# Side-chain swaps in an antibody Fv modelled against a Nitrospiraceae DUF4398 protein

## The starting design

The starting design was an antibody Fv, with a heavy chain (HC) and a light chain (LC), set against a helical surface of a DUF4398 domain-containing protein from Nitrospiraceae.

Target: MSQSVKRAQRNSHTGIYTVLCVWSFLMAGCQEPPIHQLQEARQAVEKAKREGAYTYAPDLYSLAESELTVGEEEFYNQSRKIFWARDYSMATRLMMLAQTDAHQALALAQDEKQKSSM

Starting design: VH: QVQLQQSGPELVRPGVSVKISCKGSGYDEHGIALHWVKQSHAESLEWIGVIYPMYEYSNYNQKFKDKATMTVDISSSTAYLELARLTSEDSAIYYCARNGSYSPHIPYWGQGTLVTVSS VL: DIVMTQTPKFLLVSAGDKVTITCKASQSGTSHITWYQQKPGQSPKLLIYYTKKRFAGVPDRFTGSGYGTDFTFTISTVQAEDLAVYFCQQFHNLFYTFGGGTKVEIK

The predicted pose of the binder on its target:
């Protein structure tokens, strides 16, 4: 209805808790997809690739690439569920793992590349 | 020097559960993953799964997802494999193994734990 | 499901012979084949990773190669101490799959 949030908050402690719990549940049940984490993981893996990690840090790069791939698959699988059943926590953990490993692969590749040019 | 020390042999009856342990190091470090592998005979290695303690992530071979549960107690540096509803087909040597930091290959292996399910 | 088909299952050779072991993956697109040696009564020992890279301390007689779905492990001049079971292992999308093993015996 067009009632203001102000009027809903004037009702009672039970009404306030009900509104806050419903609002919290709706926000939790409509949790935002981890697009930022996905974008950062993709960018980290792509940067590591551009800086030669496939050649100079192949083991760690391939691990980061695998973590990103599995994380993207998990993200897609969750996005296909009805909104209140979605749980992006595993996709987010994989994206963070991929980002961490890609950053390490980048650092190792830059170090190995410098050793090779000396 | 990475060393993985597994618990001793288990002789159990069918239908019960067993929990074997693997004490090691580095379980509180990023990039460390622990693997469990089943060996039913000399020419058979089967990957059970991997657990990343610091990321609360685990991935199981579909064959073992209803049989095995992997956990890690980081404070005691001990990994566990629980095998449920044992049958004679579960009799095997079970290895824990650890990756090289930030690497998919697995150079560090425990000594193995023999599980025997008597009929 | 990824399947690793390892051949042969058994080799009886003389010291000095060349040993060749093959693994075929059911799914293409990986270059992450690892080779393990398991001597009697011991845990698996990593010899080769990333298809062709020798682990620290592994002698030059052990080599790996391959592309696509077909991978090869070679012992150029087998020695008596190489009596073991050898396993290939694929890493793909955080999943690990072992081959069926090859038992190598020395005459």
């Amino acid at each position: 209805m067009s009632q203001s949030v102000k009027r809903a908050q004037r009702n009672s402690h039970t009404g306030i808790y009900t509104v806050l719990c419903v609002w919290s549940f709706l926000m939790a049940g409509c949790q935002e997809p981890p697009i930022h984490q996905l974008q950062e993981a993709r960018q980290a893996v792509e940067k590591a690739k551009r800086e030669g990690a496939y050649t100079y840090a192949p083991d760690l790069y391939s691990l980061a690439e695998s973590e990103l791939t599995v994380g993207e698959e998990e993200f897609y699988n969750q996005s296909r569920k009805i909104f209140w059943a979605r749980d992006y926590s595993m996709a987010t953990r994989l994206m963070m793992l991929a980002q961490t490993d890609a950053h390490q692969a980048l650092a190792l590749a830059q170090d190995e590349k410098q050793k090779s040019s000396m | 020097q990475v060393q993985l020390q597994q618990s001793g042999p288990e002789l159990v009856r069918p239908g019960v559960s067993v929990k074997i342990s693997c004490k090691g190091s580095g379980y509180d470090e990023h990039g460390i993953a622990l693997h469990w592998v089943k060996q039913s005979h000399a020419e058979s290695l089967e990957w059970i799964g991997v657990i990343y303690p610091m990321y609360e992530y685990s991935n199981y071979n579909q064959k073992f997802k209803d049989k095995a549960t992997m956990t890690v107690d980081i404070s005691s540096s001990t990994a566990y494999l629980e095998l449920a509803r044992l049958t004679s087909e579960d009799s095997a040597i079970y290895y824990c193994a650890r990756n090289g930091s930030y690497s998919p290959h697995i150079p560090y292996w425990g000594q193995g734990t023999l599980v025997t399910v008597s009929s | 499901d990824i399947v690793m088909t390892q051949t042969p299952k058994f080799l009886l050779v003389s010291a000095g012979d060349k040993v060749t072991i093959t693994c075929k993956a059911s799914q293409s697109g990986t270059s992450h084949i690892t080779w393990y040696q398991q001597k009697p009564g011991q845990s698996p020992k990593l010899l080769i990773y990333y298809t062709k890279k020798r682990f620290a301390g592994v002698p030059d007689r052990f080599t790996g190669s391959g592309y696509g779905t077909d991978f090869t492990f070679t012992i150029s001049t087998v020695q008596a101490e190489d009596l073991a079971v050898y396993f290939c292992q694929q890493f793909h999308n955080l999943f690990y799959t072992f081959g069926g093993g090859t038992k190598v015996e020395i005459k």

All structures and outcomes here were predicted by computer, and none was measured. Numbering is sequential along each chain; binder residues carry HC or LC, and unprefixed residues are the target's.

The second HC loop lay over Met90, Arg93, Leu94 and Leu97, while the third reached Asp59, Leu60, Leu63 and Gln104. The LC followed one helix from Pro58 to Val70.

## HC Ser103Thr + LC Asn93Asp

HC Ser103 grazed Asp59 and Leu63, and LC Asn93 rested on Val70. The mutant ranked far lower than the starting design. It had no reliable pose, so contacts could not explain the loss or assign it to either swap.

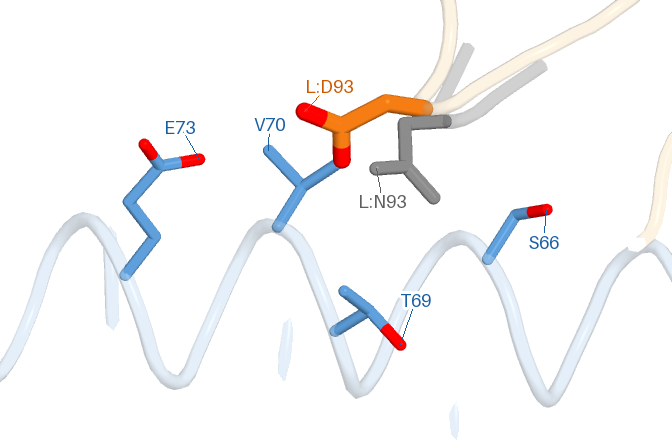
LC Asn93Asp laid onto the earlier pose near Ser66, Thr69, Val70 and Glu73, with the old side chain gray, the new one orange and target residues blue. Each close-up shows one of several predicted models, with close polar atoms joined by dashes; the text follows the consensus of the predictions, so the two can differ.

## HC Tyr52His + HC Tyr55Trp

Both tyrosines lay against Leu97, and HC Tyr55 also made a backbone hydrogen bond with Arg93. The pair was predicted to be harmless, with no clear gain, and was not kept. HC Trp55 spread over Met96, Leu97 and Thr100, perhaps offsetting the lost bond and the weaker touch of HC His52 on Leu97.

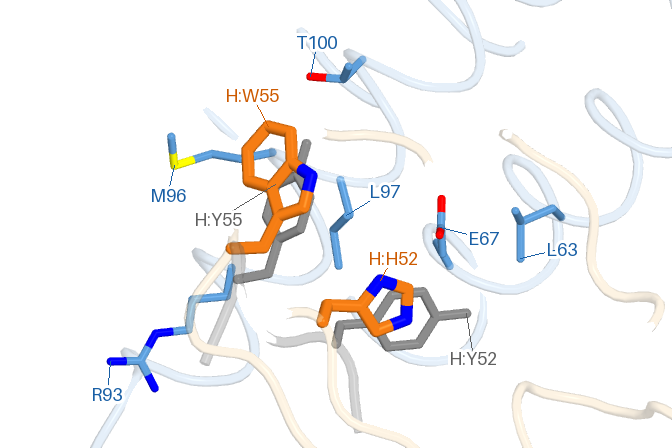
HC Tyr52His + HC Tyr55Trp with Arg93, Met96, Leu97 and Thr100.

## HC Tyr55Leu + LC Asn93Gly

These swaps replaced the ring beside Arg93 and Leu97 and removed the side chain on Val70. By the model, the mutant was much less likely to bind. No dependable pose emerged. Glycine may have loosened the LC loop, but neither swap was isolated.

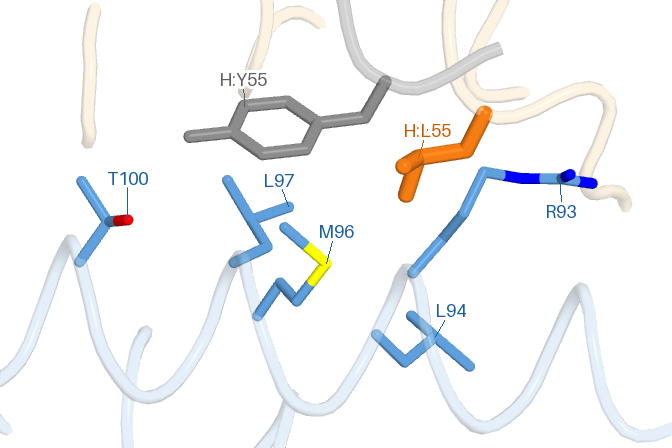
HC Tyr55Leu with Arg93, Leu94 and Leu97.

## HC Tyr55Glu + LC Tyr49His

HC Tyr55 contacted Arg93 and Leu97, while LC Tyr49, in the framework, leaned on Asp59. This mutant ranked higher and became the best design so far. LC His49 hydrogen-bonded to Asp59, plausibly a better partner for a carboxylate than mere packing. HC Glu55 still touched Leu97, although its Arg93 bond was gone and HC Tyr52 left Leu97.

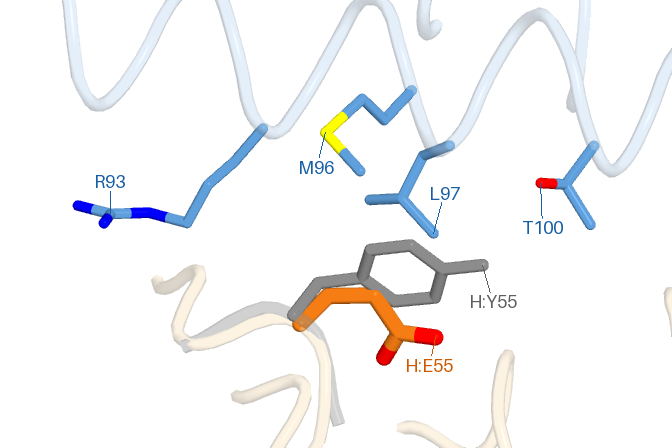
HC Tyr55Glu with Arg93, Met96, Leu97 and Thr100.

## LC Leu94Arg

LC Leu94 nestled against Ser66, Glu67 and Val70. Arginine there brought a large predicted loss, and the model could not place the mutant with confidence. Despite the nearby acid, the site probably suited a compact nonpolar group better than a long charged one.

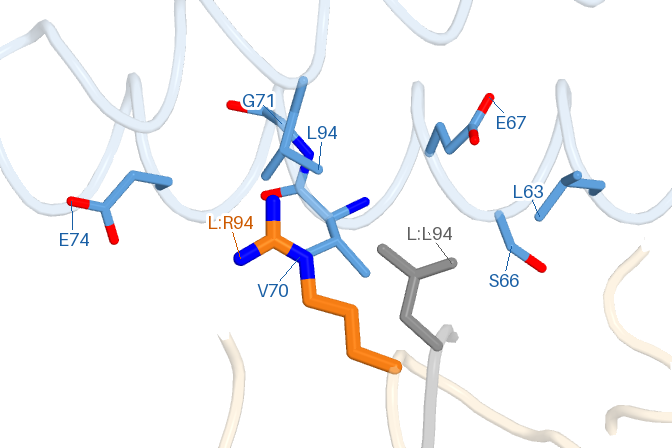
LC Leu94Arg laid onto the earlier pose near Ser66, Glu67 and Val70.

## LC His49Tyr + LC Leu94Arg

The same arginine was combined with a return to tyrosine at LC His49, which had been bonded to Asp59. This mutant also ranked far below the best design so far and lacked a trustworthy pose. The arginine alone had been enough for such a drop, so little was learned about the reversion.

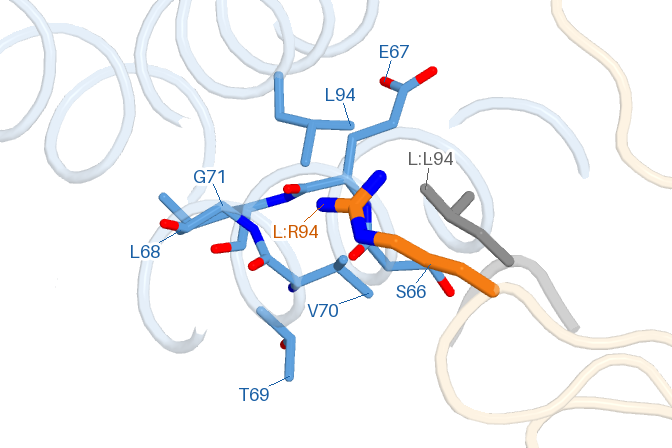
LC Leu94Arg laid onto the earlier pose near Ser66, Glu67, Thr69 and Val70.

## HC Ala33Arg

HC Ala33 had no steady contact with the target. The swap was expected to enhance affinity and was carried forward. HC Arg33 only brushed Leu63, but HC Tyr52 regained Leu97 and HC Glu55 formed a backbone hydrogen bond with Arg93. The benefit may therefore have been indirect, through settling of the neighbouring loop.

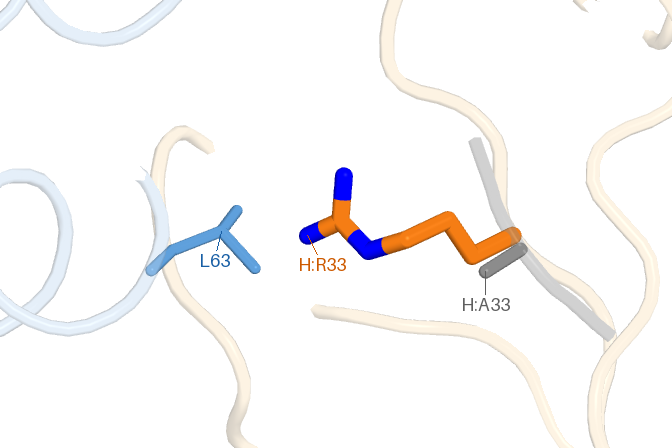
HC Ala33Arg with Leu63.

## HC Met54Arg + HC Pro104Leu

HC Met54 made no lasting contact, whereas HC Pro104 sat on Asp59 and Leu63. Together the swaps were predicted to be helpful, and both were kept.

HC Leu104 retained that packing and added a backbone hydrogen bond to Asp59, possibly through the amide hydrogen that proline lacks. HC Arg54 stayed clear of the target, though a contribution could not be excluded. New hydrogen bonds joined HC His30 to Asp101 and HC Tyr52 to Glu67. Meanwhile, LC His49 and LC Lys53 lost their polar links to Asp59, and LC Phe91 left Leu63.

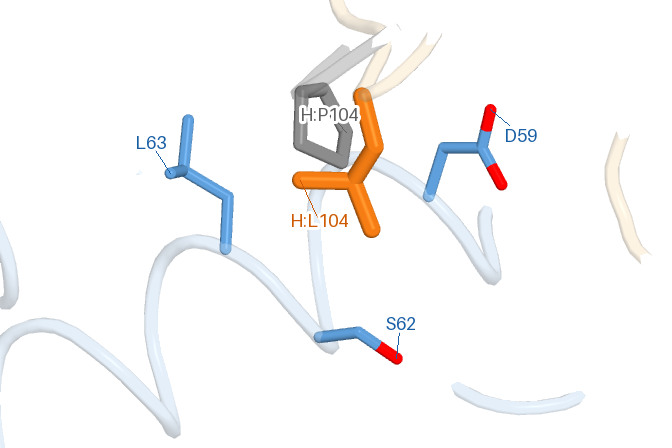
HC Pro104Leu with Asp59, Ser62 and Leu63.

## HC Tyr57Phe + LC Thr30Asp

HC Tyr57 covered Met90, Leu94 and Leu97; LC Thr30 had no steady partner. The ranking hardly moved, and neither swap was retained. HC Phe57 covered the same patch plus Arg93, suggesting that the hydroxyl was dispensable. LC Asp30 bonded to Ser62 but approached the like charge of Glu65. HC His30 lost Thr100 and Asp101, and the salt bridge from HC Glu56 to Arg93 broke.

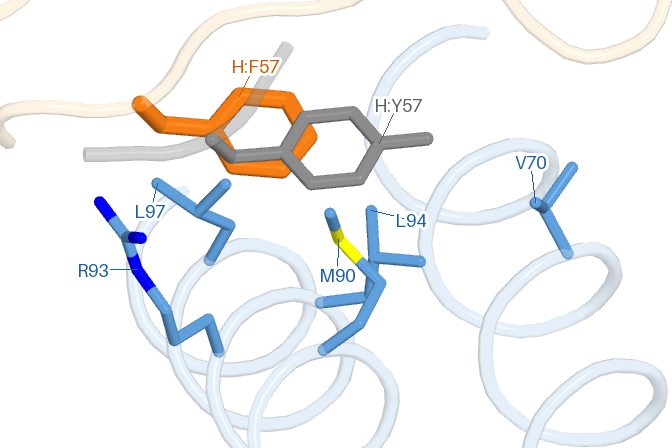
HC Tyr57Phe with Met90, Arg93, Leu94 and Leu97.

## LC His32Lys + LC Tyr96Trp

LC His32 touched and hydrogen-bonded to Ser62, while LC Tyr96 had no regular contact. The result was a predicted gain, making this the best design so far. Neither new side chain held the target steadily, so any explanation was indirect. Packing grew between HC Tyr52 and Glu67, LC Tyr50 and Asp59, and LC Phe91 and Leu63. HC Glu56 lost its Arg93 salt bridge, and HC Tyr102 left Gln104.

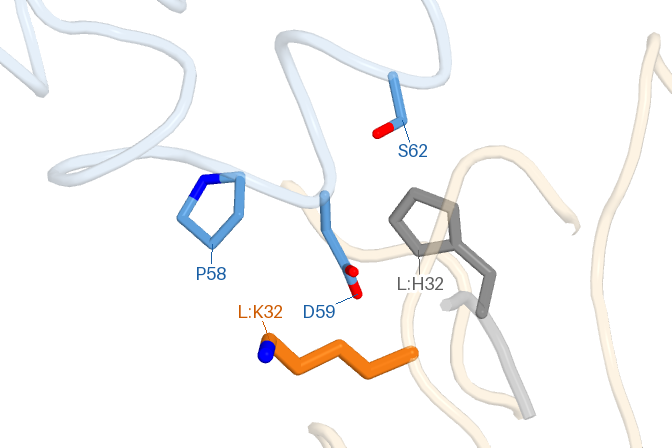
LC His32Lys with Pro58, Asp59 and Ser62.

## LC Thr30Tyr + LC Leu94Trp

LC Thr30 now made a backbone hydrogen bond with Ser62, and LC Leu94 still met Ser66, Glu67 and Val70. The two larger side chains were predicted to be very harmful. No convincing pose was found. Tryptophan may have overfilled the leucine's site, although the tyrosine could also have contributed.

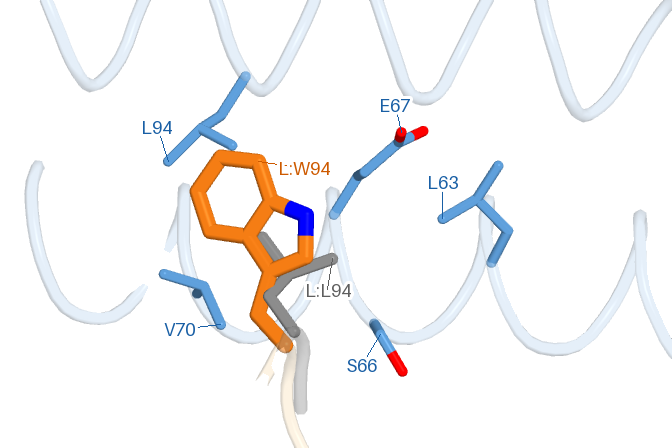
LC Leu94Trp laid onto the earlier pose near Leu63, Ser66, Glu67 and Val70.

## HC Tyr52Arg + LC Tyr50Leu

HC Tyr52 bonded to Glu67 and lay against it and Leu97; LC Tyr50 covered Pro58 and Asp59. The mutant was about as likely to bind, by the model, and was set aside. HC Arg52 formed salt bridges with Glu67 and Asp101, but LC Leu50 kept only Pro58. HC His30 and HC Arg33 lost their contacts, while HC Tyr102 regained Gln104. The new charge pairs apparently just balanced the losses.

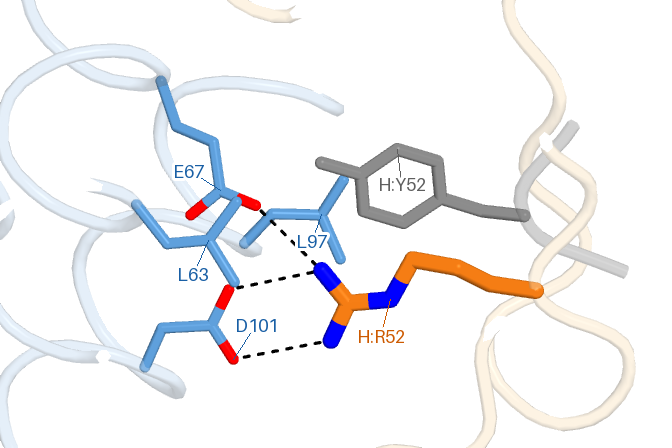
HC Tyr52Arg with Leu63, Glu67, Leu97 and Asp101.

## HC Leu104Ile

HC Leu104 touched Asp59 and Leu63 and held a backbone hydrogen bond with Asp59. Its isomer was expected to reduce affinity. The packing survived but the bond did not, and HC Tyr52 and LC Tyr50 stopped packing against Glu67 and Asp59, respectively. Branching next to the backbone may have shifted the loop.

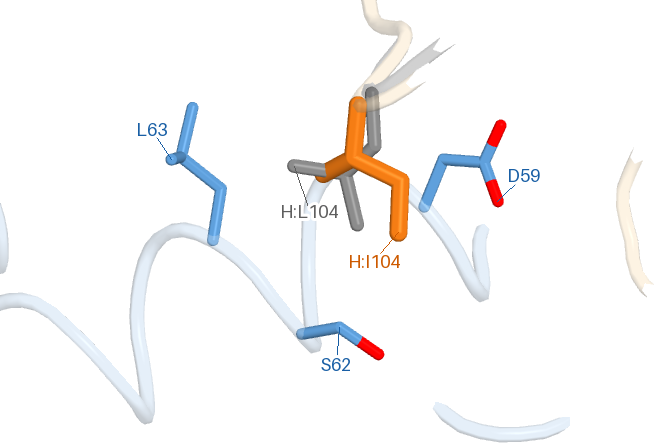
HC Leu104Ile with Asp59, Ser62 and Leu63.

## LC Phe91Tyr + LC Asn93Thr

LC Phe91 pressed on Leu63 and Ser66, and LC Asn93 lightly touched Ser66, Thr69 and Val70. The mutant ranked much lower. LC Tyr91 kept only Leu63 and LC Thr93 only Ser66. The HC contacts also rearranged, with HC Arg33 leaving Leu63 for a salt bridge to Asp101. This was the third large predicted loss involving LC Asn93, which might shape its loop, but it was never swapped alone.

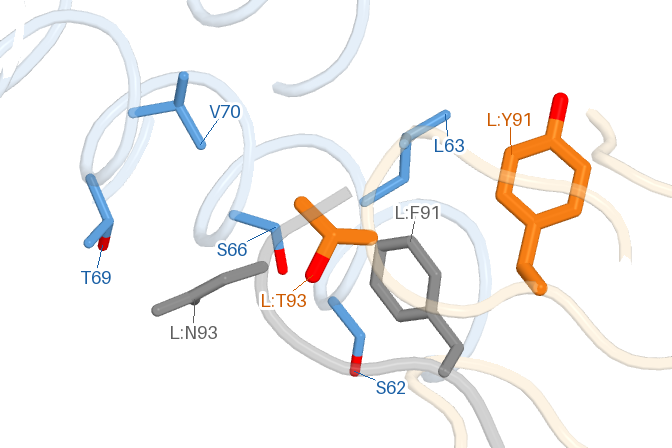
LC Phe91Tyr + LC Asn93Thr with Leu63, Ser66, Thr69 and Val70.

## LC Thr30Asp + LC Leu94Asn

These swaps altered the residue bonded to Ser62 and the leucine spanning Ser66, Glu67 and Val70. Affinity was expected to fall sharply. LC Asp30 only skimmed Ser62, and LC Asn94 traded the leucine's packing for a backbone hydrogen bond with Ser66. Because the aspartate had been tolerated in an earlier background, the missing nonpolar contact was the likelier cause.

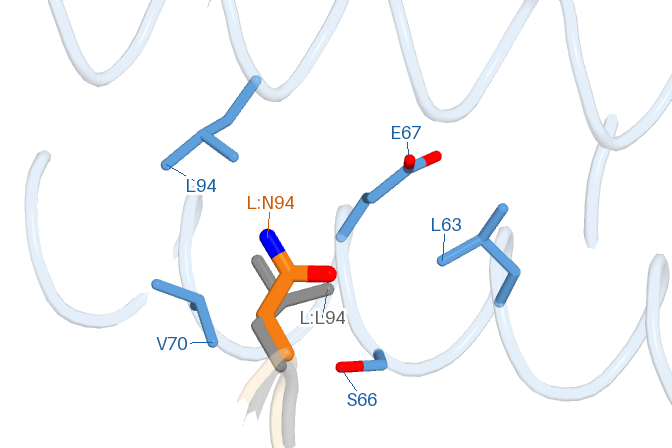
LC Leu94Asn with Leu63, Ser66, Glu67 and Val70.

## The final design and what the predictions favor

The best design overall carried HC Ala33Arg + HC Met54Arg + HC Tyr55Glu + HC Pro104Leu + LC His32Lys + LC Tyr49His + LC Tyr96Trp. It ranked far higher than the start, with a confidently predicted interface.

Final design: VH: QVQLQQSGPELVRPGVSVKISCKGSGYDEHGIRLHWVKQSHAESLEWIGVIYPREEYSNYNQKFKDKATMTVDISSSTAYLELARLTSEDSAIYYCARNGSYSLHIPYWGQGTLVTVSS VL: DIVMTQTPKFLLVSAGDKVTITCKASQSGTSKITWYQQKPGQSPKLLIHYTKKRFAGVPDRFTGSGYGTDFTFTISTVQAEDLAVYFCQQFHNLFWTFGGGTKVEIK

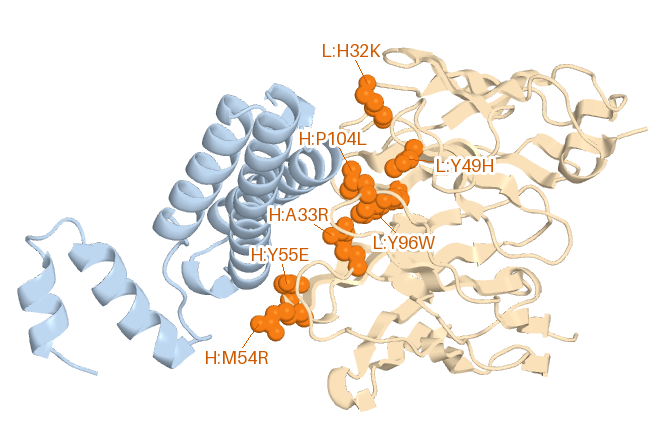
The whole final complex, with the target pale blue, the binder pale orange and side chains that differ from the start as orange spheres.

The predictions favored nonpolar cover along the helices: leucine at LC 94 against Ser66, Glu67 and Val70, phenylalanine at LC 91 on Leu63 and Ser66, and an aromatic ring at HC 57 over Met90, Leu94 and Leu97. At HC 104, leucine was preferred to isoleucine, packing on Leu63 while its backbone bonded to Asp59. Arginine was preferred to alanine at HC 33. HC Tyr102 on Leu60 and Leu108, and LC Tyr50 on Pro58 and Asp59, extended the packing.

Hydrogen bonds from HC Tyr52 to Glu67 and from HC His30 to Asp101 addressed the target's acids, but extra salt bridges did not ensure a predicted gain. HC 52 and HC 55 accepted varied side chains. The predictions argued most clearly against a charged, bulky or polar replacement for LC Leu94 and, on evidence from paired swaps only, against disturbing LC Asn93.